Substitutions in an antibody Fv directed at a Clonostachys cupin protein

The target is an (S)-ureidoglycine aminohydrolase cupin domain-containing protein from Clonostachys.

Target sequence: MPIEYKQGGFANQSAELPQVAPNVRAFMKDSLSSRSKVPLTAGYFRLEKDKKQSIVYEFDEVKCFIEGECTISDEVGTKVTVHAGDIVLFNNGTTATFQCESDSSALAFYCVQRSRM

Starting Fv, numbered sequentially along each chain: VH: DVQLQESGPSLVKPSQTLSLTCSVTGDSITLYSLSWIRKFPGNRLEYMGYVLAFGGAKYNPSLKSRISITRDTSKNQYYLDLNSVTTEDTATYYCANISGEYWGQGTLVTVSA VL: DIVLTQSPATLSVTPGNSVSLSCRASQSVDDYLHWYQQKSHESPRLLIKFATTRLSGIPSRFSGSGSGTDFTLSINSVETEDFGMYFCQQTSTFPFTFGGGTKLEIK

Every structure and outcome described here is a computed prediction, and none rests on a binding measurement.

Round 1 applies H:T30->W + H:L31->R to the starting design, which serves as the template until a variant outranks it. (H: and L: mark the antibody's heavy and light chains, and target residues carry no prefix.) Both original residues lie in CDR-H1, and neither touches the target consistently. The variant ranks lower and is set aside. It cannot be placed on the target with confidence, and since no steady contact is directly removed, the cause may be the added bulk or positive charge.

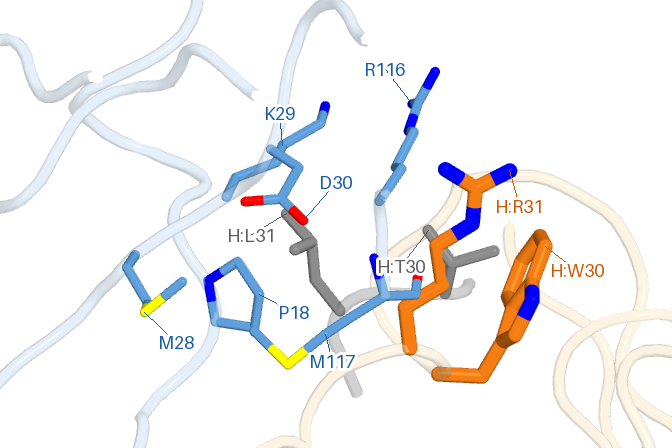
H:T30->W + H:L31->R near target P18, K29 and R116, with old side chains in gray, new ones in orange and target residues in blue. Dashes in these pictures mark polar contacts in a single prediction; the description keeps to bonds found in a majority of the models.

Round 2 replaces two tyrosines, H:Y32->R + L:Y32->A. The first rests against P18. The second, in CDR-L1, packs against N23, R25 and D50 and hydrogen-bonds to D50 and the N23 backbone. Predicted binding is much weaker, and no reliable complex emerges. Alanine offers neither a ring nor a hydroxyl, making it a likely cause, although the arginine may contribute.

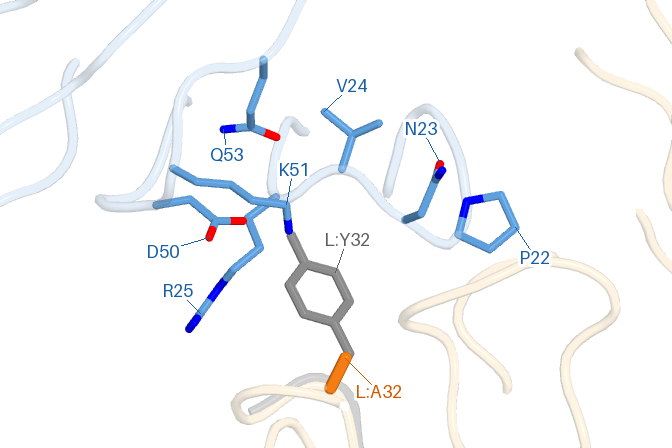
L:Y32->A beside target N23, R25 and D50.

Round 3 combines H:I29->E + H:Y32->G in CDR-H1, where the isoleucine has no stable partner and the tyrosine meets P18. The pair is expected to enhance affinity, and the variant becomes the template. H:E29 forms a salt bridge with K6 and packs against K29, H:G32 makes no lasting contact, and H:F54 gains packing against M28. An acid plausibly suits these target lysines, while glycine may let the loop settle differently. Their separate contributions are unknown.

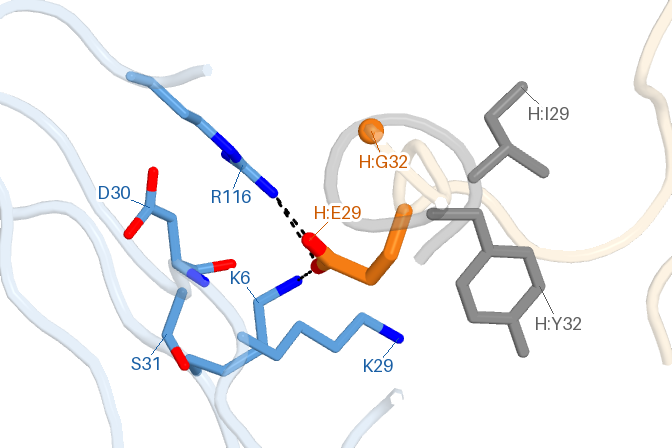
H:I29->E + H:Y32->G, with target K6, K29 and R116.

In round 4, H:E101->Q neutralizes a CDR-H3 residue that has no persistent contact with the target. Predicted binding is essentially unchanged, so the template keeps its glutamate. The glutamine finds no partner either, which suggests that this charge matters little to the interface.

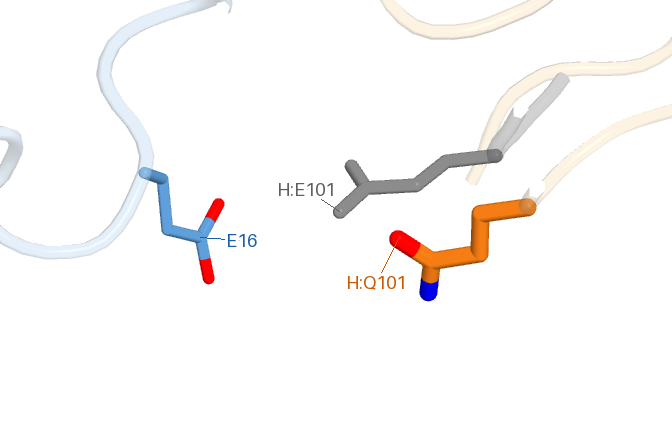
H:E101->Q and target E16.

Round 5 tests H:S99->R, also in CDR-H3, where the serine packs against Q19. This substitution alone is expected to reduce affinity sharply, and it is not kept. The model no longer settles on a bound arrangement. A long, charged side chain probably cannot fit where serine lies against the target loop, and it may disturb neighbouring H:I98, which in the starting complex packs against Q19, A21 and P22.

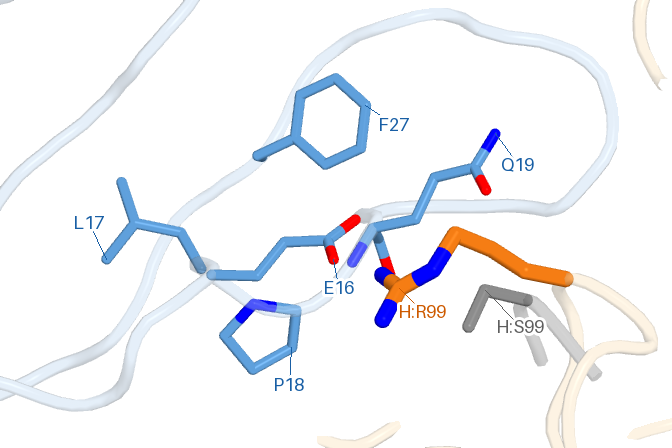
H:S99->R beside the target segment from E16 to Q19.

Round 6 pairs H:L52->F + L:Y32->L. The CDR-H2 leucine contacts A21. In the current template, the tyrosine lies against N23, V24, R25 and D50 and hydrogen-bonds to D50 and the R25 backbone. The variant ranks far lower and yields no trustworthy pose. Leucine preserves hydrophobic character but cannot form side-chain hydrogen bonds, and phenylalanine may crowd A21. Either could account for the loss.

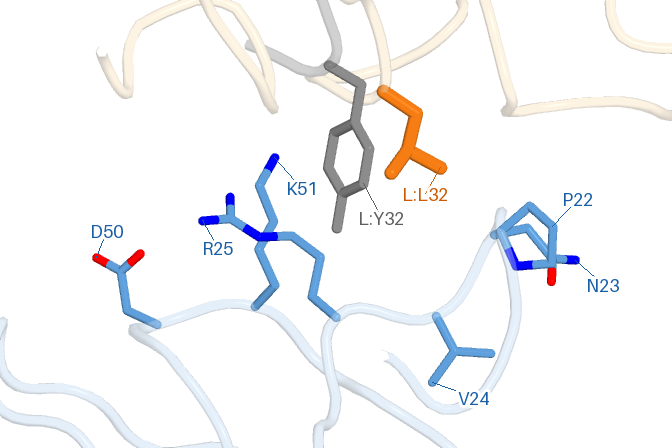
L:Y32->L among target N23, V24, R25 and D50.

Round 7 introduces H:A53->I + L:Y32->D, changing a CDR-H2 alanine that only grazes M117 and the tyrosine that spans N23 to R25 and D50. Predicted binding is again far weaker, with the position of the Fv left uncertain. Aspartate might in principle pair with R25, but it gives up the ring's packing and brings a like charge toward D50. The isoleucine's share cannot be separated.

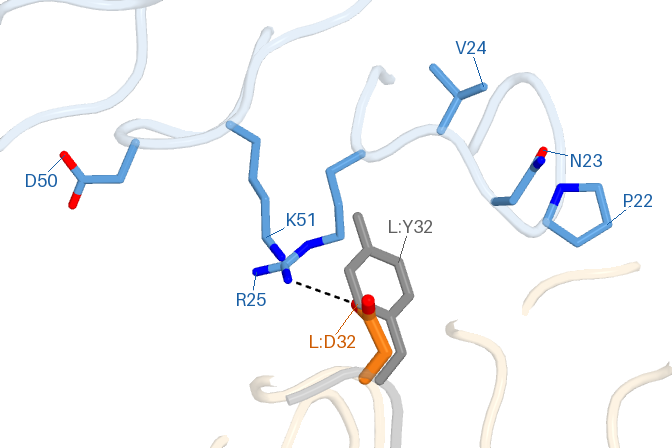
L:Y32->D, with target N23, R25 and D50.

Round 8 makes H:D27->H + H:S99->R. The CDR-H1 aspartate formed a salt bridge with K29 in the starting design but has no steady partner in the template, while the serine touches Q19. A large reduction in affinity is expected, and no dependable complex is found. Because the arginine had this effect by itself in round 5, the result says little about the histidine.

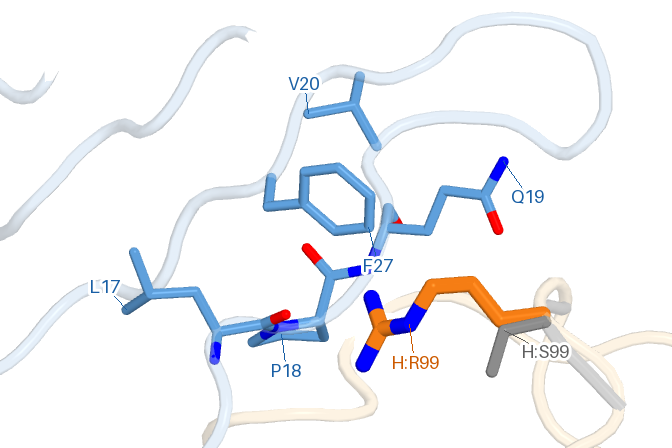
H:S99->R near target P18, Q19 and V20.

The substitutions of round 9 are H:T30->S + L:Y32->P. The threonine has no regular target contact, whereas the tyrosine supplies packing and hydrogen bonds around R25 and D50. This design ranks far below the template and lacks a convincing pose. Serine is a mild change, so suspicion falls on proline, which removes the tyrosine's interactions and may also distort CDR-L1.

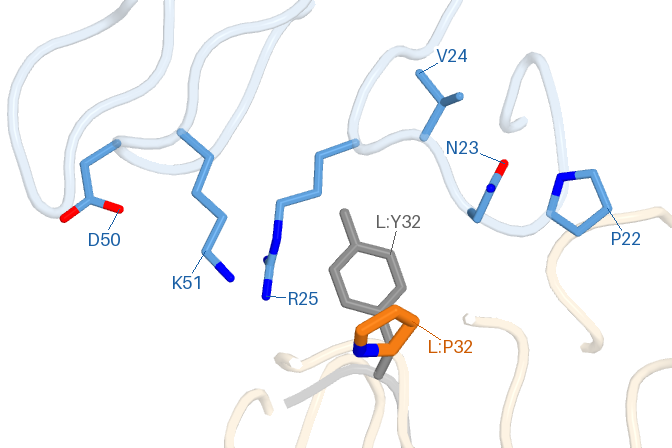
L:Y32->P next to target P22 to R25 and D50.

Round 10 tries H:A53->D + L:Y32->N, replacing the alanine at the edge of M117 and the tyrosine bonded to R25 and D50. The pair is expected to reduce affinity greatly, and the binding geometry is unresolved. Asparagine can form hydrogen bonds but probably lacks the reach and flat surface of tyrosine. A charge near the nonpolar M117 could add to the cost.

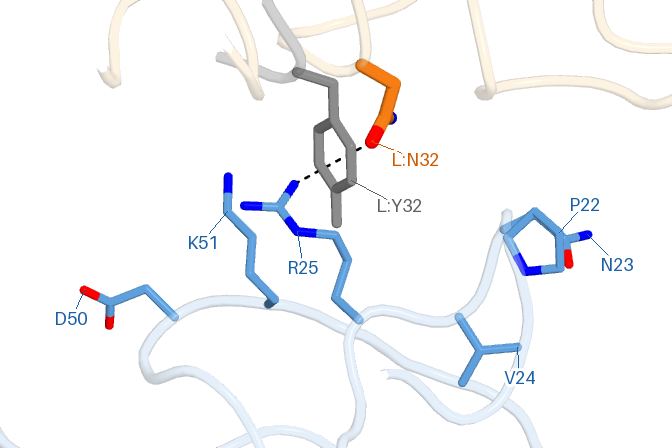
L:Y32->N facing target N23, R25 and D50.

Round 11 exchanges two CDR-H1 acids for hydrophobic residues, H:D27->F + H:E29->M. The aspartate has no stable contact, while the glutamate pairs with K6 and leans on K29. Predicted binding becomes much weaker, so the template from round 3 stands. No pose is well supported. Methionine cannot keep the salt bridge, and removing both acids probably leaves the loop poorly matched to this basic patch.

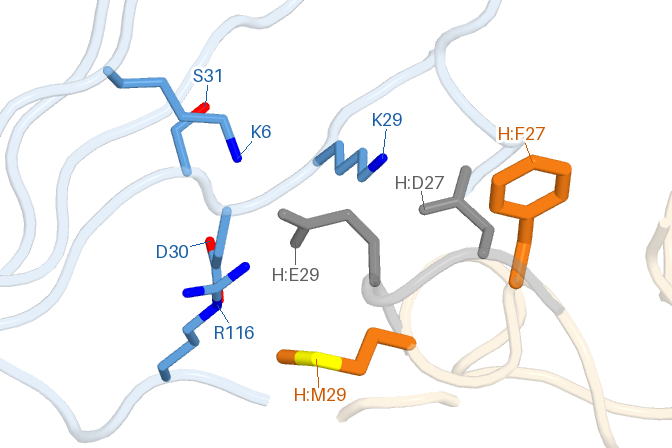
H:D27->F + H:E29->M, with target K6, K29 and R116.

Round 12 turns to CDR-L3 with L:S92->D + L:F96->Y. The serine brushes N23, and the phenylalanine packs against P22 and N23. The variant ranks about level with the template and is not adopted. L:D92 forms a salt bridge with K51, and L:Y96 retains the old ring's contacts. However, H:L52 loses A21, and L:Y32 loses its packing and backbone hydrogen bond with R25. These losses may offset the new charge pair.

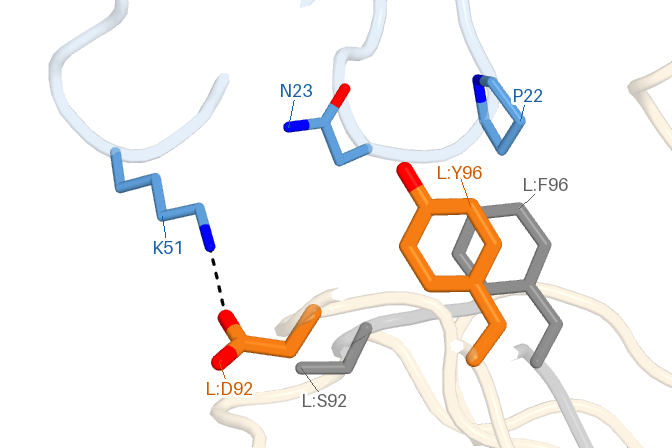
L:S92->D + L:F96->Y beside target P22, N23 and K51.

In round 13, H:A53->M + L:F96->L lengthens the side chain that skims M117 and shrinks the one against P22 and N23. Predicted binding is stronger, and both substitutions pass into the template. H:M53 reaches P18 and L:L96 packs against P22 alone, while H:L52 loses its contact with A21. Flexible methionine may suit the nonpolar proline ring, and leucine appears sufficient to cover P22, but neither substitution is tested alone.

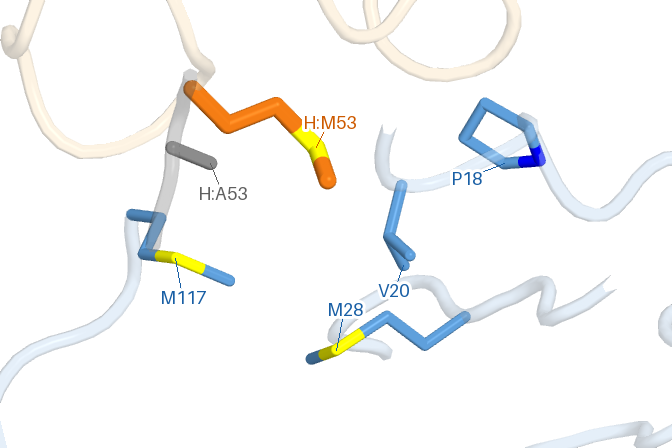
H:A53->M among target P18, V20, M28 and M117.

Round 14 applies H:T30->W + L:Y32->S. The threonine now lightly touches E16, P18 and K29. The tyrosine packs against N23, V24, R25 and D50, with hydrogen bonds to D50 and the N23 backbone. The design ranks much lower, gives no credible complex and is dropped. Serine's hydroxyl probably sits too close to the backbone to stand in for tyrosine's. The tryptophan, also present in the lower-ranked variant of round 1, may be too bulky.

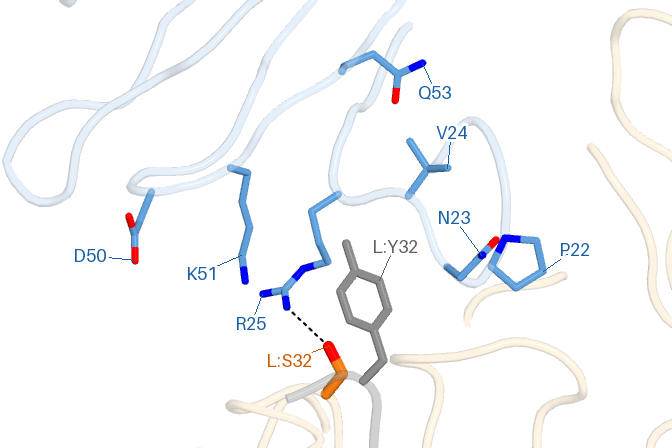
L:Y32->S near target N23, R25 and D50.

Round 15 makes the single substitution H:F54->N in CDR-H2, where the phenylalanine packs against M117. It is expected to enhance affinity and is retained. The asparagine makes only glancing contact with M117, so the contacts do not explain the gain. A small polar residue may be better suited to the edge of the interface, or to the shape of this loop.

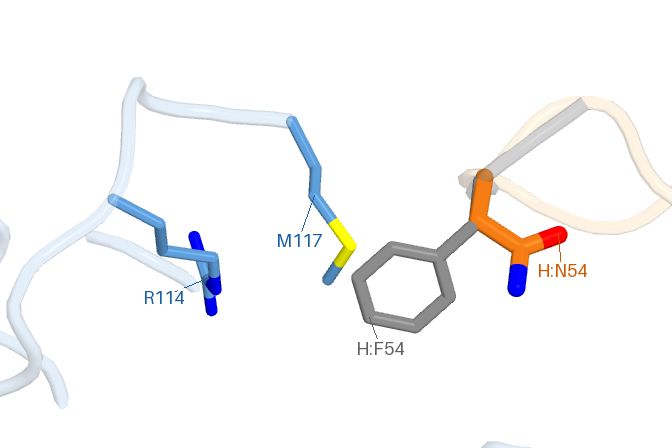
H:F54->N, with target R114 and M117.

The design from round 15 is the best overall, ranking far higher than the start with a confidently modelled interface. It carries H:I29->E + H:Y32->G + H:A53->M + H:F54->N + L:F96->L.

Final Fv: VH: DVQLQESGPSLVKPSQTLSLTCSVTGDSETLGSLSWIRKFPGNRLEYMGYVLMNGGAKYNPSLKSRISITRDTSKNQYYLDLNSVTTEDTATYYCANISGEYWGQGTLVTVSA VL: DIVLTQSPATLSVTPGNSVSLSCRASQSVDDYLHWYQQKSHESPRLLIKFATTRLSGIPSRFSGSGSGTDFTLSINSVETEDFGMYFCQQTSTFPLTFGGGTKLEIK

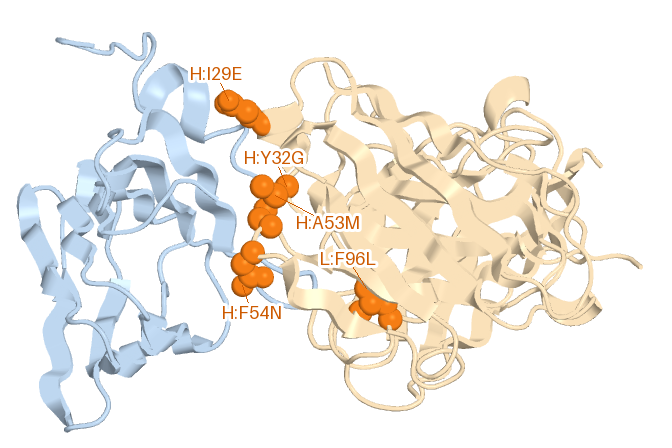
The final complex, with the target in pale blue, the Fv in pale orange and side chains that differ from the start as orange spheres.

Against this target, the predictions favor a binder that covers the loop from Q19 to R25 with hydrophobic side chains and polar anchors. In the final model, H:Y50, H:I98, L:T91 and L:L96 surround P22, and L:T91 hydrogen-bonds to its backbone. H:I98 also meets Q19 and A21, H:L52 regains A21, and L:F50 lies against R25. L:Y32 packs along N23 to R25 and hydrogen-bonds to D50 and the backbone of N23 and R25. Tyrosine appears to be needed here, since every replacement ranks far lower, although each comes with a second substitution.

Around this core, the models favor acids facing the target's basic residues. L:D30 pairs with K51, L:D31 with R25 despite the like charge of D50 nearby, and H:E29 with R116 in place of its earlier partner K6. An extra salt bridge need not help, as round 12 shows. Asparagine is preferred to phenylalanine at H:54, while glycine at H:32, methionine at H:53 and leucine at L:96 are supported only in combination. The predictions argue most directly against arginine at H:99, and also against losing L:Y32, replacing the CDR-H1 acids with hydrophobic residues and, more tentatively, placing tryptophan at H:30.